# Mutations of a nanobody against fructose-bisphosphatase

The target is a eukaryotic fructose-bisphosphatase.

Target sequence: MQEHPLQGEEQKKLDVLSNEVFVKALVSSGRTCVLVSEENEEAIFVDPALRGKYCVCFDPLDGSSNIDCGVSIGTIFGIYMIKDKDNVSLEDVLQPGTHMLAAGYCMYGSSCTLVLSTGNGVNGFTLDPSLGEFILTHPNIKIPKKGKIYSVNEGNARNWDGPTTKYVEKCKFPQDGSSPKSLRYIGSVLYEVFPMSFLMEQAGGQAFTGKQRALELAPTKLHDRSPVFLGSYHDVEEIKALYASESSSA

Starting nanobody, numbered sequentially along the chain: QVQLVESGGGSVQAGGSLRLSCAASGSTFTFIIAAWFRQAPGKGREGVAVIIARPFYTDAVKGRFTISQDNAKNTLYLQMNSLKPEDTAMYYCAAIARKQGSPSSSSSSSEIYWGQGTQVTVSS

Predicted complex (target, then binder):
Amino acid sequence: MQEHPLQGEEQKKLDVLSNEVFVKALVSSGRTCVLVSEENEEAIFVDPALRGKYCVCFDPLDGSSNIDCGVSIGTIFGIYMIKDKDNVSLEDVLQPGTHMLAAGYCMYGSSCTLVLSTGNGVNGFTLDPSLGEFILTHPNIKIPKKGKIYSVNEGNARNWDGPTTKYVEKCKFPQDGSSPKSLRYIGSVLYEVFPMSFLMEQAGGQAFTGKQRALELAPTKLHDRSPVFLGSYHDVEEIKALYASESSSA
Amino acid sequence: QVQLVESGGGSVQAGGSLRLSCAASGSTFTFIIAAWFRQAPGKGREGVAVIIARPFYTDAVKGRFTISQDNAKNTLYLQMNSLKPEDTAMYYCAAIARKQGSPSSSSSSSEIYWGQGTQVTVSS
Repeated sequence: MQEHPLQGEEQKKLDVLSNEVFVKALVSSGRTCVLVSEENEEAIFVDPALRGKYCVCFDPLDGSSNIDCGVSIGTIFGIYMIKDKDNVSLEDVLQPGTHMLAAGYCMYGSSCTLVLSTGNGVNGFTLDPSLGEFILTHPNIKIPKKGKIYSVNEGNARNWDGPTTKYVEKCKFPQDGSSPKSLRYIGSVLYEVFPMSFLMEQAGGQAFTGKQRALELAPTKLHDRSPVFLGSYHDVEEIKALYASESSSA
Repeated sequence: QVQLVESGGGSVQAGGSLRLSCAASGSTFTFIIAAWFRQAPGKGREGVAVIIARPFYTDAVKGRFTISQDNAKNTLYLQMNSLKPEDTAMYYCAAIARKQGSPSSSSSSSEIYWGQGTQVTVSS
């Protein structure tokens, strides 16, 4: 006798399976002591016998909740080092992005690309399926110092377009010769805003919340959210000037 | 309307093998993320294997099952070896896929697709 699947619950199961795979790989690496995932309400503290010194904050399938809107799907992550892996607490996870050691994302599509920074610039890799290895294909990714600002839709659609996923796909110059500009969105601080802002700054751009440098945010909860503008250095300076003029108006 | 269609299920003795296939009904389909799930009688549906850049497996099937895909044929496979009675379940494929020939010259269109399932029964 066949059983009917429940449609809405089945869509959630792919996100859950993907998260379980990432969590198991990170725990079994022996390199981590605490994980933060978009799919888990609470932080995951690694068994003391398996602990390493790193915290990984990640969104396993960014854009999956808006799949019907034709968005790209990817994994976003940021990596911190924990001072005392034997006494890890929630306070050790809630660090500003300025303490981040590495960040990256994988974008899944007709090919799989990895954009990664360990603090020495940004490099892009493409998975060679015959080798099963990532091959450096885009060394030293840089954002032009000046370019036009692009508006993106605000609301739920922005969450599935994740600025770094969209921005990195757009690092290829548009056919009309224009450069990619700034993106504005509202994202989760620990596993969206911080990793994307880290990559942007490492590529020579800027990340601004409307009030401060995005990496300087002080999260108080695991799933805090913030607006962020990502873009070229000079385009973000223009946005900062607009916000400064609004603050001083009377 | 595009659907995923599973095949290759059936009955087998413990220790045997089966190969499940999941084909898209329609001519233009590119898998982005592909997975197999299973649901045993009286239990919830659970993940079995997923391709996210590379294959990944749950502990229950690692080393015995192999997930693969053939994008030229728009087909997802699950090779199941060393089958056990506890592998008895309805098996479902699921995918996030890019529909070829979507209208609009702008960004790609991605949708979630599920199959209807194929029964696997493993007897002692």

Every structure and outcome described here is a computational prediction, not an experimental finding.

(1) The first mutant, S110N, alters a CDR3 serine that grazes target I67, D68, G70 and V71. Its predicted affinity is higher than that of the starting design, and it becomes the best design so far. The binder shifts, leaving N110 in light contact with target S64, I67 and I73. The benefit may come from this repositioning, since such faint contacts hardly explain it.

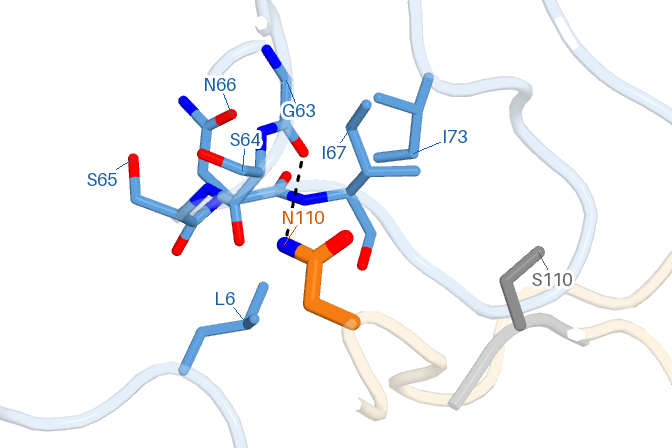
S110N near target S64, I67 and I73, with the old binder laid onto the new pose, the old side chain gray, the new one orange and target residues blue. Here and below, any dashes link polar atoms that lie close in one sampled model; some don't hold up in repeat predictions, and the text doesn't count them.

(2) V50W/I52L changes two CDR2 residues: V50 rests on target L17 and V21, and I52 on target S18, F22 and Y108. The modelled association is far weaker than in the best design so far, and the mutant is discarded. No reliable pose emerges. Tryptophan may be too large to lie against the target helix, although the altered branching at position 52 could also contribute.

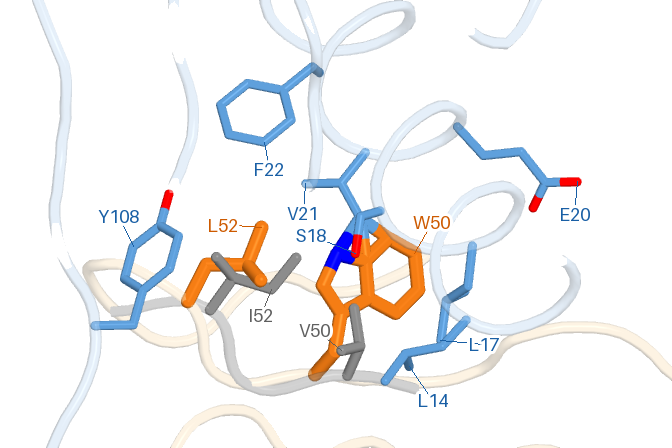
V50W/I52L beside target L17, S18, V21, F22 and Y108.

(3) S107G removes a CDR3 side chain that brushes target D68 and C69. The computed verdict is neutral, and the mutation is not kept. In a shifted pose, G107 skims target I67 and D68, while binder I32 gains target I73, binder I33 gains target Y108, and binder R45 forms a salt bridge with target E10. These additions bring no evident net benefit.

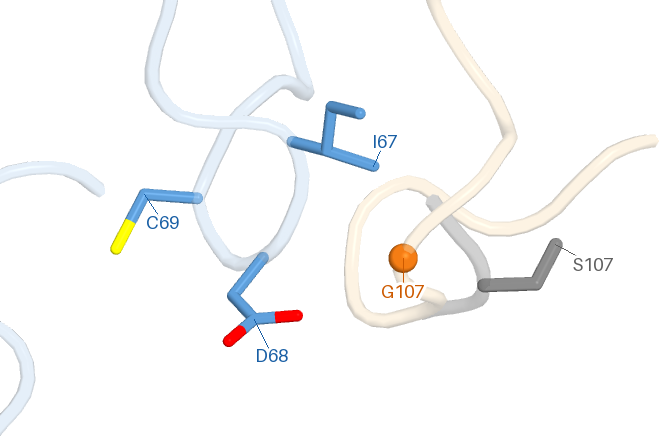
S107G beside target I67, D68 and C69.

(4) F31S/R98W replaces a CDR1 phenylalanine that just reaches target G109 and a CDR3 arginine with no persistent target contact. The pair is a large predicted loss for binding and is dropped. The binder can no longer be placed with confidence. The sparse original contacts do not explain this, though either mutation might disturb the shape of its loop.

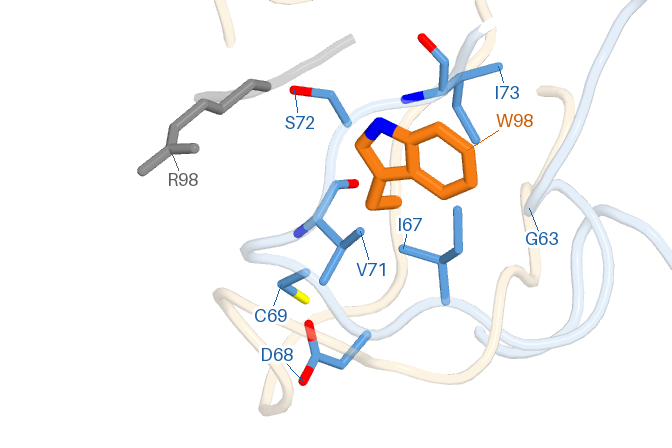
R98W laid onto the earlier design's pose, near target I67, D68, S72 and I73.

(5) A35N/S107G combines a change at CDR1 A35, which lightly touches target L14 and L17, with the glycine substitution beside target D68 and C69. Predicted affinity is far lower, so neither is retained. The mutant has no dependable pose. Because S107G alone is neutral, A35N is the likely cause, plausibly by forcing a larger, polar amide against two leucines.

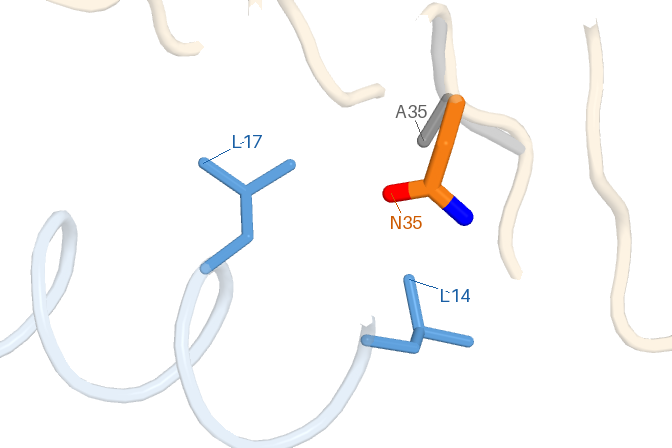
A35N laid onto the earlier design's pose, beside target L14 and L17.

(6) I52F/E111W puts aromatic rings at CDR2 I52, seated against target S18, F22 and Y108, and at CDR3 E111, which lacks a steady partner. Binding is expected to be far weaker, and the best design so far stands. No convincing arrangement of the complex is found. Phenylalanine may overfill the space around position 52, but its effect cannot be separated from that of the tryptophan.

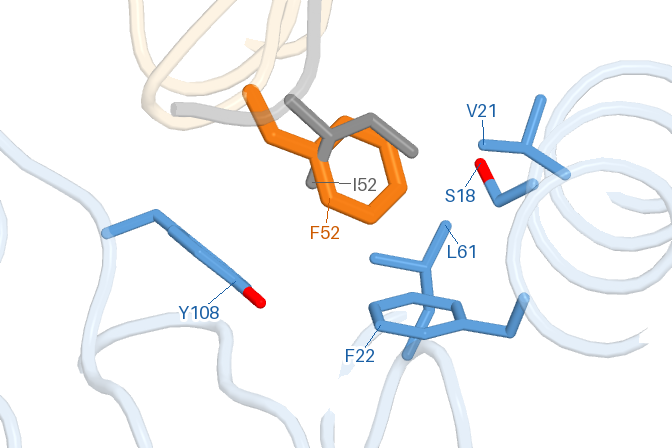
I52F among target S18, V21, F22, L61 and Y108.

(7) R54L/I112L changes CDR2 R54, which makes no lasting target contact, and CDR3 I112, which lies against target L14. The predicted verdict is a gain, and both mutations are carried forward. L54 meets target L127, and L112 lies along target E10 and Q11. Binder R45 also forms a salt bridge with target E10, and binder A53 settles against target Y108. Extending the hydrophobic contact of CDR2 is a plausible reason, though neither mutation is tested alone.

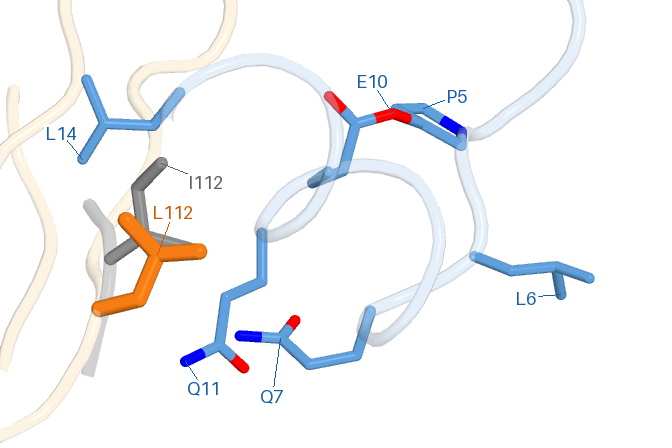
I112L beside target E10, Q11 and L14.

(8) S108G/E111K alters CDR3, where S108 grazes target G70 and E111 has no regular contact. The pair is a computed gain for binding and joins the best design so far. G108 skims target residues I67 to G70, K111 brushes target I67 and D68, and binder I96 gains contact with target I67. Reversing the charge near the target aspartate may help, as may a more flexible loop, although no new salt bridge appears.

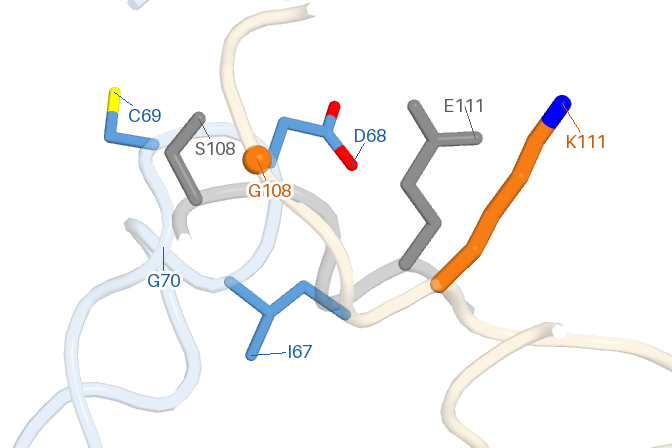
S108G/E111K along target I67, D68, C69 and G70.

(9) F31Y/A53G adds a hydroxyl to CDR1 F31, marginally in contact with target G109, and removes the methyl of CDR2 A53, which sits on target Y108 and C112. Predicted affinity is higher, and both are kept. Y31 retains the marginal contact, while G53 only grazes target Y108, C112 and L127. The contacts do not account for the improvement; glycine perhaps lets CDR2 adopt a less strained conformation.

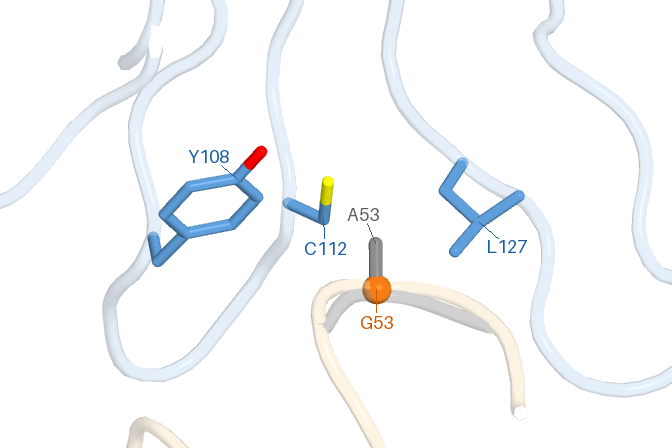
A53G beside target Y108, C112 and L127.

(10) F56L/S107D replaces CDR2 F56, which covers target V21 and F22, and CDR3 S107, which now hydrogen-bonds to target S72. The modelled association is about as strong as in the best design so far, which is retained. L56 keeps only target V21, D107 has no stable contact, and binder I52 loses target S18. Binder T58 gains target E20, which may partly offset these losses.

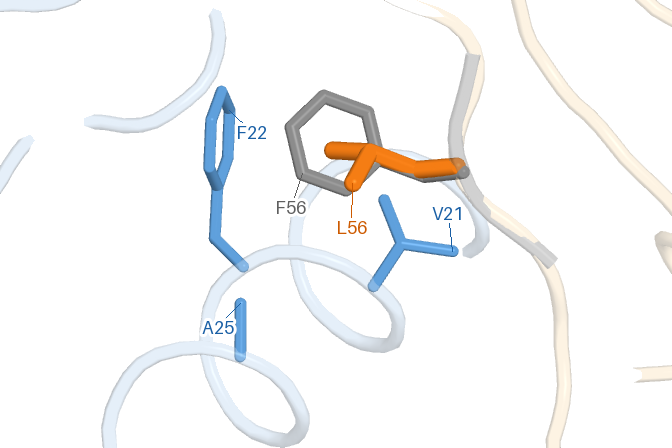
F56L beside target V21, F22 and A25.

(11) I52V/D59N shortens the CDR2 isoleucine touching target S18, F22 and Y108 and neutralizes the CDR2 aspartate that forms a salt bridge with target K24. The computed verdict is neutral, and the pair is not adopted. V52 holds target F22 and Y108, and N59 still lies against target K24 without the charge pairing. The salt bridge therefore seems dispensable, and position 52 appears to accept a smaller β-branched residue.

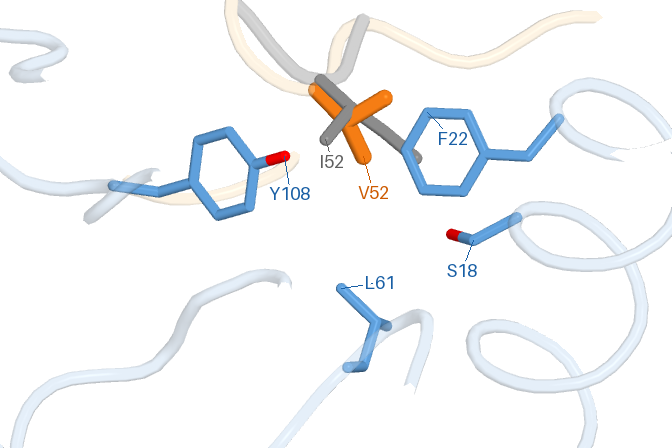
I52V among target S18, F22, L61 and Y108.

(12) I33V trims a CDR1 residue lodged against target L14 and Y108. It is predicted to be binding-neutral, and isoleucine stays. V33 makes only light contact with target L14, L61 and I73, but neighbouring binder I32 gains target I73, perhaps compensating for the missing carbon.

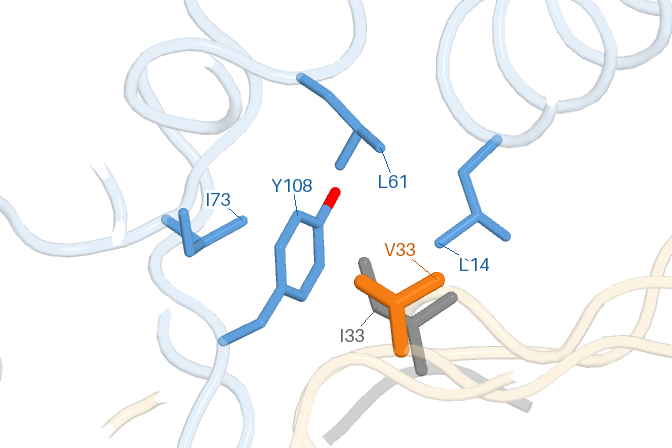
I33V among target L14, L61, I73 and Y108.

(13) I32P/N110D changes CDR1 I32, which rests on target Y108 and G109, and CDR3 N110, which now brushes target I67 and D68. Predicted affinity is lower, and the mutant is set aside. The pose moves, with P32 keeping both partners and D110 grazing target I73. Binder I33 gains target I73 and binder R98 hydrogen-bonds to the backbone of target Y108, but binder T30 and I96 lose target S110 and I67, respectively. Proline may constrain CDR1 unfavourably, or the new aspartate may be repelled by target D68.

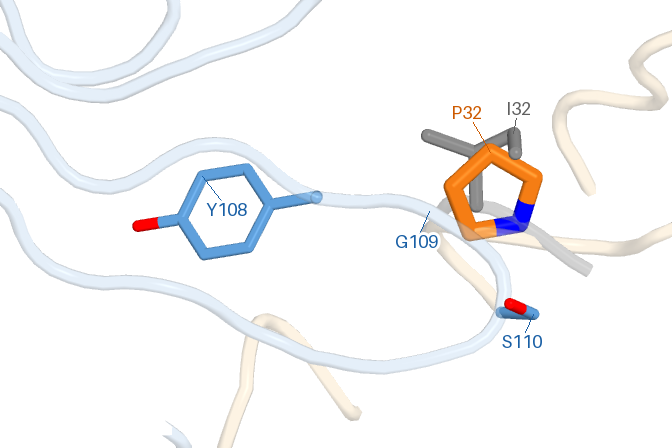
I32P beside target Y108, G109 and S110.

(14) I96V/L112F shrinks one CDR3 residue, in contact with target L14 and I67, and enlarges another, in contact with target E10 and Q11. Binding is expected to be about as strong as before, and neither mutation is taken up. V96 touches target I67 and I73, while F112 adds target L14 to that position's partners. Binder I33 loses target Y108, and binder W114 loses target K13. Packing seems to be redistributed without being improved.

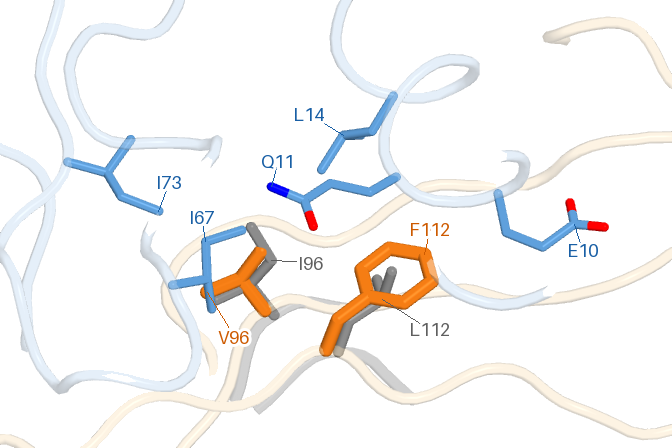
I96V/L112F with target E10, Q11, L14, I67 and I73.

(15) I33K/D59N introduces a charge at CDR1 I33, against target L14 and Y108, and removes the CDR2 charge paired with target K24. It is a large predicted loss for binding and is rejected. No trustworthy pose remains. Since D59N is tolerated alongside I52V, lysine is the likelier cause, probably because burying a charge among hydrophobic residues is costly.

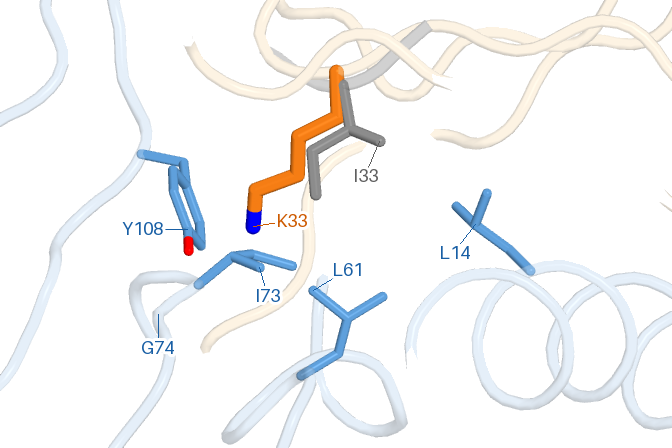
I33K laid onto the earlier design's pose, among target L14, L61, I73 and Y108.

The best design overall is mutant 9, which carries F31Y/A53G/R54L/S108G/S110N/E111K/I112L. It is predicted to bind far better than the starting nanobody, and its interface is modelled with confidence.

Final sequence: QVQLVESGGGSVQAGGSLRLSCAASGSTFTYIIAAWFRQAPGKGREGVAVIIGLPFYTDAVKGRFTISQDNAKNTLYLQMNSLKPEDTAMYYCAAIARKQGSPSSSSGSNKLYWGQGTQVTVSS

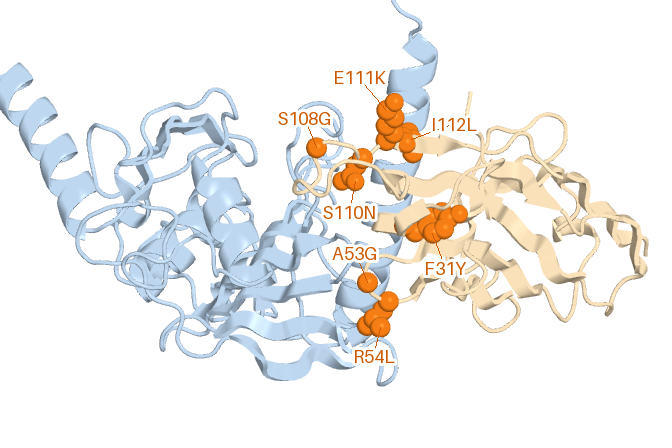
The final complex, with the target pale blue, the binder pale orange and side chains that differ from the start as orange spheres.

The predictions favour a binder that lays a hydrophobic surface along the target helix from E10 to K24. Binder F37, V50, I52 and F56 together cover target L14, L17, V21 and F22, while binder L112 and W114 and the R45 salt bridge hold the end near target E10. Binder I32, I33 and I52 gather around target Y108, and binder I96 links target L14 to I67. Nonpolar side chains of similar size seem sufficient at several of these positions: mutants with valine at 33, 52 or 96, leucine at 56 or phenylalanine at 112 hold their ground.

Around this core, the predictions favour asparagine at binder position 110 and three pairs whose members are not tested separately: leucines at 54 and 112, the former reaching target L127; glycine at 108 with lysine at 111, near target D68; and tyrosine at 31 with glycine at 53. The polar bonds made by binder D59 and S107 appear optional.

The predictions most clearly disfavour a lysine at binder position 33 and an asparagine at 35, both facing target L14. Aromatic bulk at binder 50 or 52 is also suspect, although the evidence comes only from double mutants, and the combinations F31S/R98W and, less severely, I32P/N110D are best avoided.